Scientist: The target is a HicB family antitoxin of a type II toxin-antitoxin system, from a Chloroflexota bacterium.

Target sequence: MKRSLDDYLSLRYEFHVIPDPDGLPAYVVLFPDLPGCLTQVERLDEVIPMAEDVRRLWLETAYEQGLEIPLPGSQAAAQLAST

Starting nanobody, numbered sequentially along the chain: QVQLQESGGGLVQAGGSLRLSCAASGGDVIIFFMAWFRQAPGKAREFAAGINTARGTTDYEDSVKGRFTISRDNAKNTMYLQMNSLKPEDTAVYYCAASSRPALWNPSDESEYDYWGKGTQVTVSS

In silico complex, binder last:
Amino acid sequence: MKRSLDDYLSLRYEFHVIPDPDGLPAYVVLFPDLPGCLTQVERLDEVIPMAEDVRRLWLETAYEQGLEIPLPGSQAAAQLAST
Amino acid sequence: QVQLQESGGGLVQAGGSLRLSCAASGGDVIIFFMAWFRQAPGKAREFAAGINTARGTTDYEDSVKGRFTISRDNAKNTMYLQMNSLKPEDTAVYYCAASSRPALWNPSDESEYDYWGKGTQVTVSS
């Protein structure tokens, strides 16, 4: 089934906040279902706004380039299928 | 992974122009930022110009602002640097760099860029 960009933007993708062990920026924010979709922030209060910004930008760019966009939870499903 | 190929470097007299190209190929990640860094003989490599490929926004180091123009052809996944009014101090190896991160903490920081070309020499004679 084909989805519109607005459909993808409405999906709920989880993201992870990971302390940077080597520490120039303090935190990595990444979306496990969206390959390469990550950024770094210095302060915890930057996490939510940056997560929303990078999610939107990733989806918009992937959609415009005609790339396949994974659904939420697809990375967990792919890992299970490979075991 | 992603491979970056620079072209367009060469020798030019002061006041002249050159256009650098950087083609990105390979990999299955989205490239959100591309940039040119340059390294003059005996100096640290420094940011010259960058582009957010999705938003089309650009950023320039102050010494090149108004003379250099960065642009991108999304269909060809290729970035360009138009260098006008070249000066001898623009002489450097110019490196193409790319990042798959949708947002950068510091766009002028080399550590933000995961993919690098081999560089192309630009020489500006007086």

Every structure and binding outcome here is a computed prediction, with no measurement behind it. What does A54V, in the nanobody's CDR2, do?

Colleague: Predicted binding is essentially unchanged. The alanine rests against target Leu57, whereas valine meets target Thr61, and the neighbouring binder Arg55 loses its salt bridge to target Asp53. The starting sequence remains the working design.

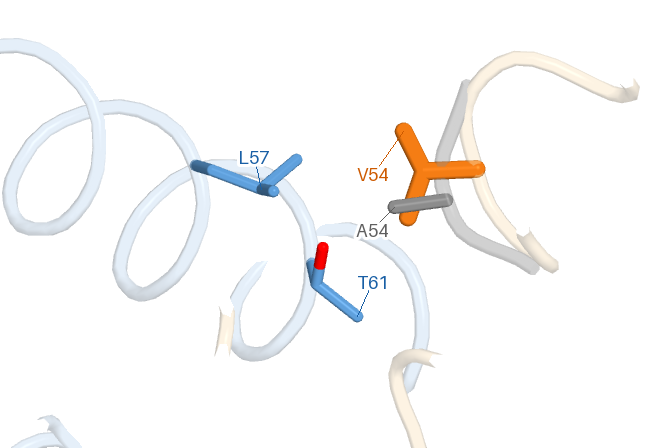
A54V is shown beside target Leu57 and Thr61, with the old side chain gray, the new one orange and target residues blue. The close-ups each come from a single predicted structure, whose polar contacts are dashed; the discussion ignores those that don't recur across predictions.

Scientist: What about D28N in CDR1 together with R55Y in CDR2?

Colleague: That mutant comes out ahead in the prediction and becomes the working design. Binder position 28 has no lasting contact with either side chain. At 55, the salt bridge to target Asp53 gives way to a tyrosine that only grazes target Leu57, and binder Trp105 loses contact with target Glu42. These contacts don't explain the gain, and neither mutation can be credited alone.

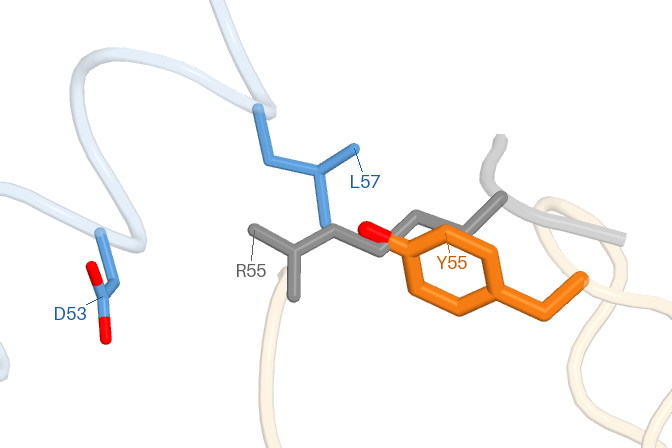
R55Y is shown with target Asp53 and Leu57.

Scientist: How does R101K in CDR3 fare?

Colleague: Predicted binding is sharply reduced. Binder Arg101 lies against Leu38, on a target strand, but with lysine the nanobody has no reliable placement. Both are positively charged, so arginine's longer reach or flat guanidinium group may be what matters. Arg101 stays.

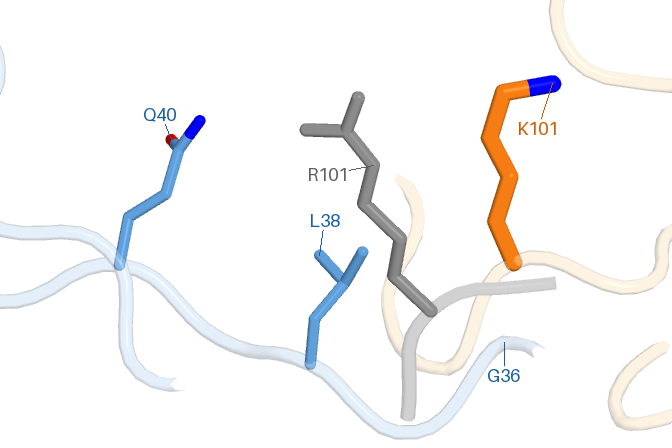
R101K is shown with target Gly36, Leu38 and Gln40.

Scientist: And Y55W with A103V, in CDR2 and CDR3?

Colleague: The pair comes out far behind in the prediction and is dropped. Beforehand, binder Tyr55 brushes target Leu57, and the backbone of binder Ala103 hydrogen-bonds to target Thr39. The mutant has no dependable bound structure. Both side chains grow, so crowding at either site is possible.

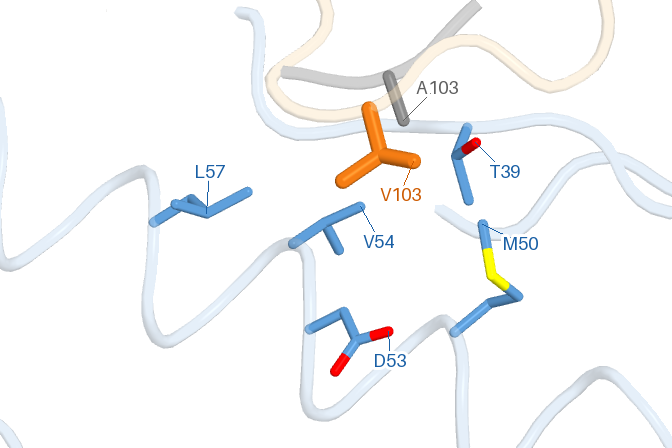
A103V is shown with target Thr39, Met50, Asp53, Val54 and Leu57.

Scientist: What if A103V is paired with W105E, also in CDR3?

Colleague: This is predicted to diminish binding greatly, so the working design stands. Besides the Ala103 hydrogen bond, that design has Trp105 lying against target Pro25 and Gln40; the mutant's placement is uncertain. Glutamate replaces a broad aromatic surface with a charge, which could be costly. Valine at 103 is also suspect, being shared with the previous mutant, but neither pair isolates it.

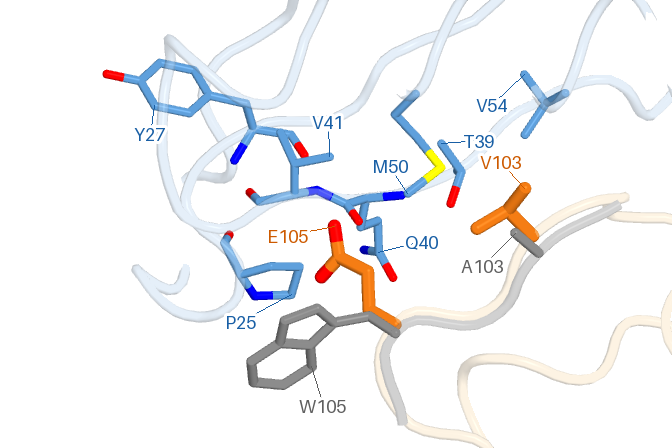
W105E and A103V are laid onto the earlier design's pose, with target residues including Pro25, Thr39 and Gln40.

Scientist: What happens with P102T in CDR3?

Colleague: Predicted binding is greatly improved, and the mutation is carried forward. Binder Pro102 nestles against target Cys37 and the helix residues Val54, Leu57 and Trp58. Threonine keeps that packing, adds a main-chain-to-main-chain hydrogen bond with target Gly36, and hydrogen-bonds to the backbone of target Leu38. Unlike proline, it has a backbone NH and a hydroxyl to offer, which probably suit a hydrophobic patch edged by exposed backbone. Binder Ala103 meanwhile trades its hydrogen bond to target Thr39 for packing against it.

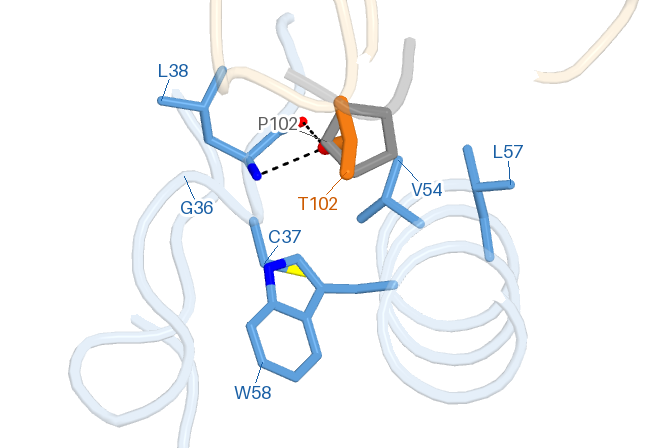
P102T is shown with target Gly36, Cys37, Leu38, Val54, Leu57 and Trp58.

Scientist: How about F32M in CDR1 with A54K in CDR2?

Colleague: They fall well behind in the prediction, and neither is kept. Binder Phe32 covers Leu57, Trp58 and Thr61 on the target helix, and methionine lets go of Trp58. Where binder Ala54 just reaches target Leu57, lysine packs against it and forms a salt bridge with target Glu64. Binder Asn28 also gains a hydrogen bond to the backbone of target Glu68. Losing the aromatic contact may outweigh these additions, though the lysine could carry its own cost.

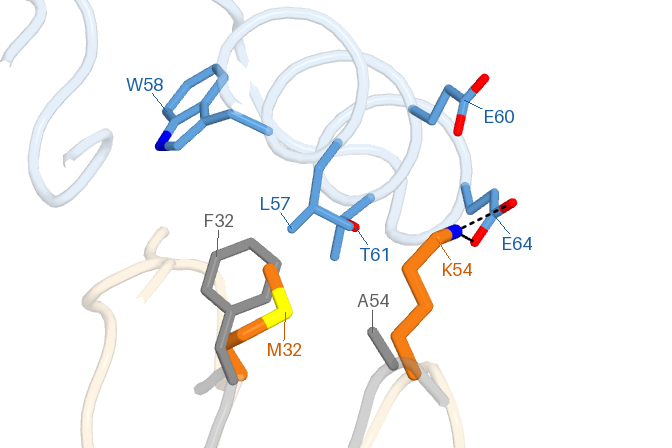
F32M and A54K are shown with target Leu57, Trp58, Glu60, Thr61 and Glu64.

Scientist: What does A54V do when combined with A103S?

Colleague: Together they are predicted to boost binding, and both join the working design. Binder Val54 makes fuller contact with target Leu57 than alanine does. Binder Ser103 keeps alanine's contact with target Thr39, adds Leu38, and hydrogen-bonds to target Gln40 through both backbone and side chain. A small hydroxyl seems well suited to this strand. The earlier neutral result for A54V points toward serine as the source of the gain, but the surrounding sequence has changed, so valine may contribute.

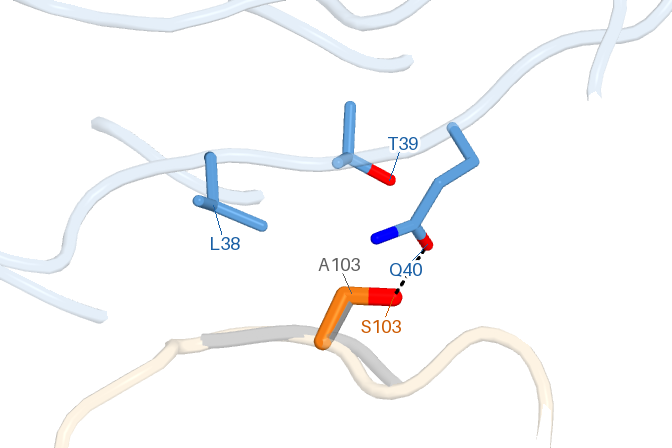
A103S is shown with target Leu38, Thr39 and Gln40.

Scientist: And F32L with S103I?

Colleague: Predicted binding is much reduced, so both are discarded. Binder Leu32 retains target Thr61 but loses Leu57 and Trp58. Binder Ile103 touches only target Thr39, giving up Leu38 and the hydrogen bonds to Gln40. Nearby, binder Arg101 leaves target Leu38, and binder Thr102 leaves target Cys37 and Trp58. New hydrogen bonds from binder Asn28 to target Glu68 and from binder Ile31 to target Gln65 apparently cannot make up for the loosened centre.

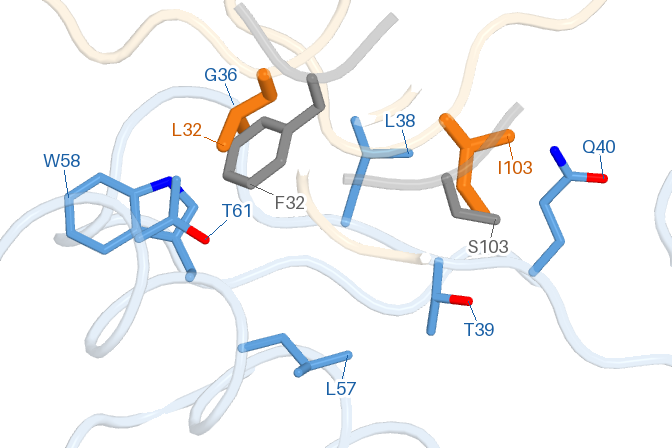
S103I and F32L are shown with target residues including Thr39, Gln40, Leu57, Trp58 and Thr61.

Scientist: What comes of the binder mutations V54R and T102F?

Colleague: That mutant lands far behind in the prediction and is set aside. It has no trustworthy placement, so neither valine's contact with target Leu57 nor threonine's network has a clear replacement. Phenylalanine lacks the hydroxyl and may be too large for threonine's space, though the long, charged arginine could also be responsible.

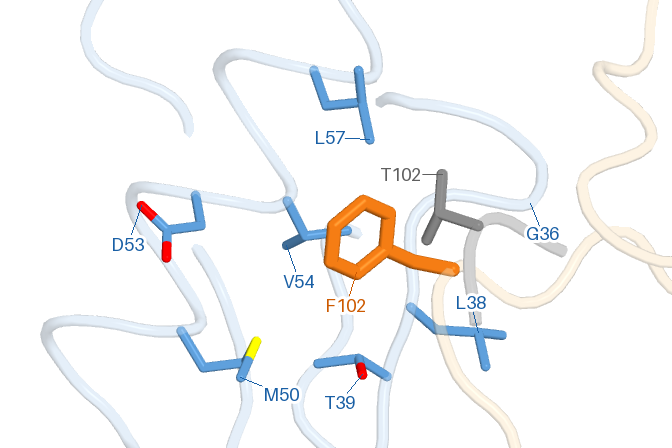
T102F is shown with target residues including Gly36, Leu38, Val54 and Leu57.

Scientist: How do T102I and S103A do together?

Colleague: They are predicted to diminish binding substantially, and the working design is retained. Binder Ile102 keeps the hydrophobic contacts and the main-chain bond to target Gly36, but packs against target Leu38 instead of hydrogen-bonding to it. Binder Ala103 keeps only target Thr39, losing Leu38 and the bonds to Gln40. Binder Phe32 and Val54 also slip off target Leu57, and binder Trp105 off target Leu24. This suggests that nonpolar packing cannot replace the hydroxyls, without showing which matters more.

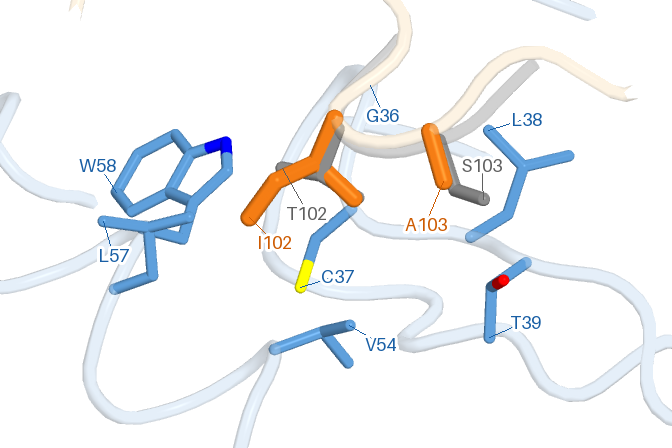
T102I and S103A are shown with target residues including Gly36, Cys37, Leu38 and Thr39.

Scientist: What about I30A in CDR1 with T102W?

Colleague: Predicted binding drops steeply, and neither is adopted. Binder Ile30 normally sits among target Trp58, Thr61, Ala62 and Leu67, while the mutant yields no convincing complex. Alanine probably underfills that patch, and tryptophan may overfill the site of binder Thr102; either could account for the loss.

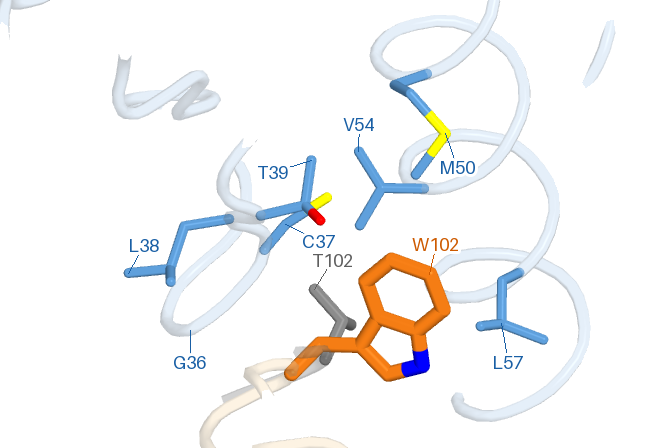
T102W is shown with target residues including Gly36, Cys37, Leu38, Val54 and Leu57.

Scientist: And F32T with R101Y?

Colleague: The prediction puts this mutant far behind, so the working design holds. How it would sit on the target is unresolved. It removes both the ring that covers target Leu57, Trp58 and Thr61 and the arginine on target Leu38. That fits the earlier losses involving these positions, but the effects can't be separated.

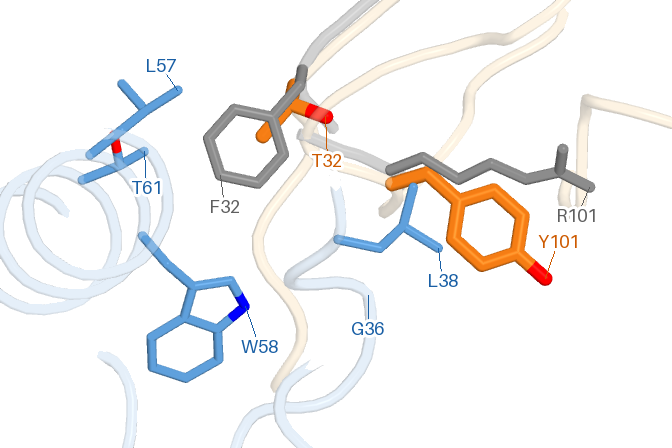
R101Y and F32T are shown with target Gly36, Leu38, Leu57, Trp58 and Thr61.

Scientist: What is the result for I30E with R101N?

Colleague: Predicted binding is severely reduced, with no credible bound arrangement, and the pair is dropped. Glutamate brings a charge to where isoleucine meets the largely nonpolar patch around target Trp58 and Leu67. Asparagine may be too short to lie along target Leu38 as arginine does. Either change could be at fault.

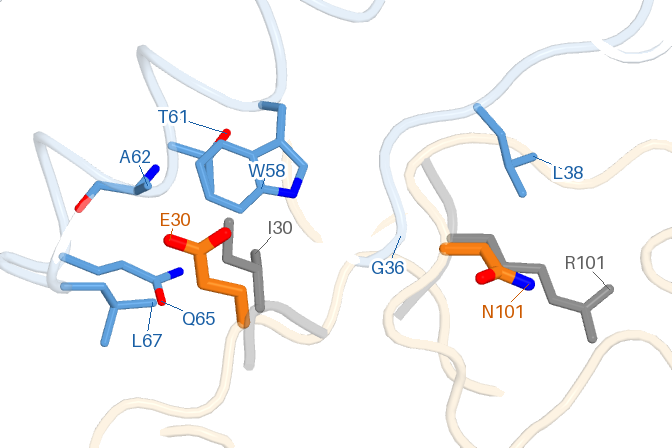
I30E and R101N are laid onto the earlier design's pose, with target residues including Leu38, Trp58, Thr61, Ala62 and Leu67.

Scientist: What does F32Y do?

Colleague: It comes out far behind in the prediction, so binder Phe32 stays. Tyrosine touches the same target residues, Leu57, Trp58 and Thr61, so the contacts don't explain the loss. Perhaps the added hydroxyl lacks room or a hydrogen-bond partner.

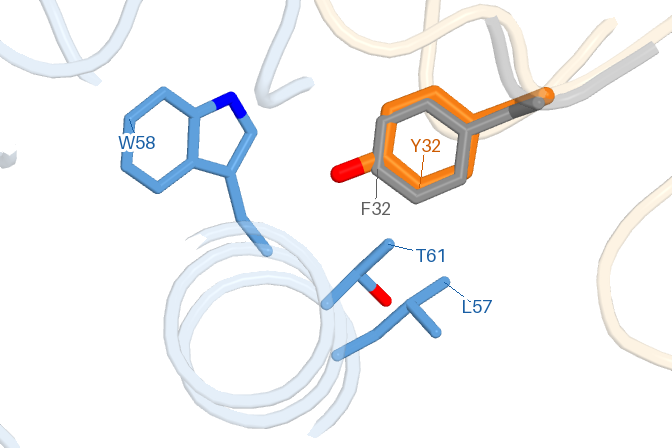
F32Y is shown with target Leu57, Trp58 and Thr61.

Scientist: And L104Y with W105Y, both in CDR3?

Colleague: They are predicted to diminish binding, though less drastically, and are not kept. Binder position 104 only skims target Gln40 either way, and Tyr105 meets target Leu24, Pro25 and Gln40 just as tryptophan does. The contacts give no clear cause, although the smaller ring might cover that surface less fully.

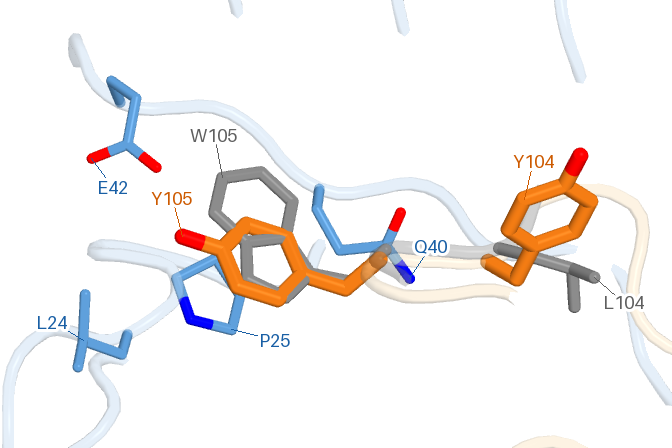
W105Y and L104Y are shown with target Leu24, Pro25, Gln40 and Glu42.

Scientist: Which design is best overall?

Colleague: The one carrying D28N, A54V, R55Y, P102T and A103S. Its predicted binding is greatly improved over the start, and its interface is modelled with confidence.

Final sequence: QVQLQESGGGLVQAGGSLRLSCAASGGNVIIFFMAWFRQAPGKAREFAAGINTVYGTTDYEDSVKGRFTISRDNAKNTMYLQMNSLKPEDTAVYYCAASSRTSLWNPSDESEYDYWGKGTQVTVSS

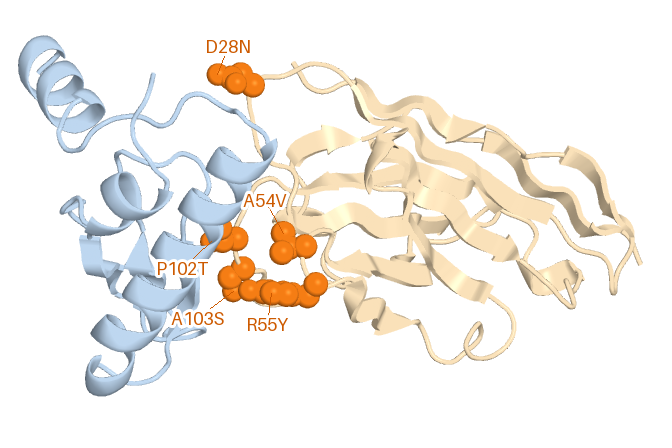
The whole final complex is shown with the target pale blue, the binder pale orange and side chains that differ from the start as orange spheres.

Scientist: So what does this target want from a binder?

Colleague: The predictions favor small hydroxyl side chains in CDR3, surrounded by closely fitting hydrophobic ones. The clearest case is binder Thr102, which packs against the target helix while hydrogen-bonding to the backbone of target Gly36 and Leu38. Binder Ser103 appears to extend that bonding to target Gln40. On either side, the predictions favor Arg101 against target Leu38, where even lysine falls short, and probably Trp105 over target Leu24 and Pro25.

On the helix around target Trp58, they favor binder Ile30 and Phe32, the latter not replaceable even by tyrosine. Binder Val54 and Tyr55 both rest on target Leu57 in the final model, though their individual worth is less certain.

They disfavor mutants with larger nonpolar residues at binder positions 102 or 103, a small or charged residue at 30, or no ring at 32, although all of that evidence comes from paired mutations. An extra salt bridge or hydrogen bond at the rim does not rescue predicted binding in mutants that lose central contacts.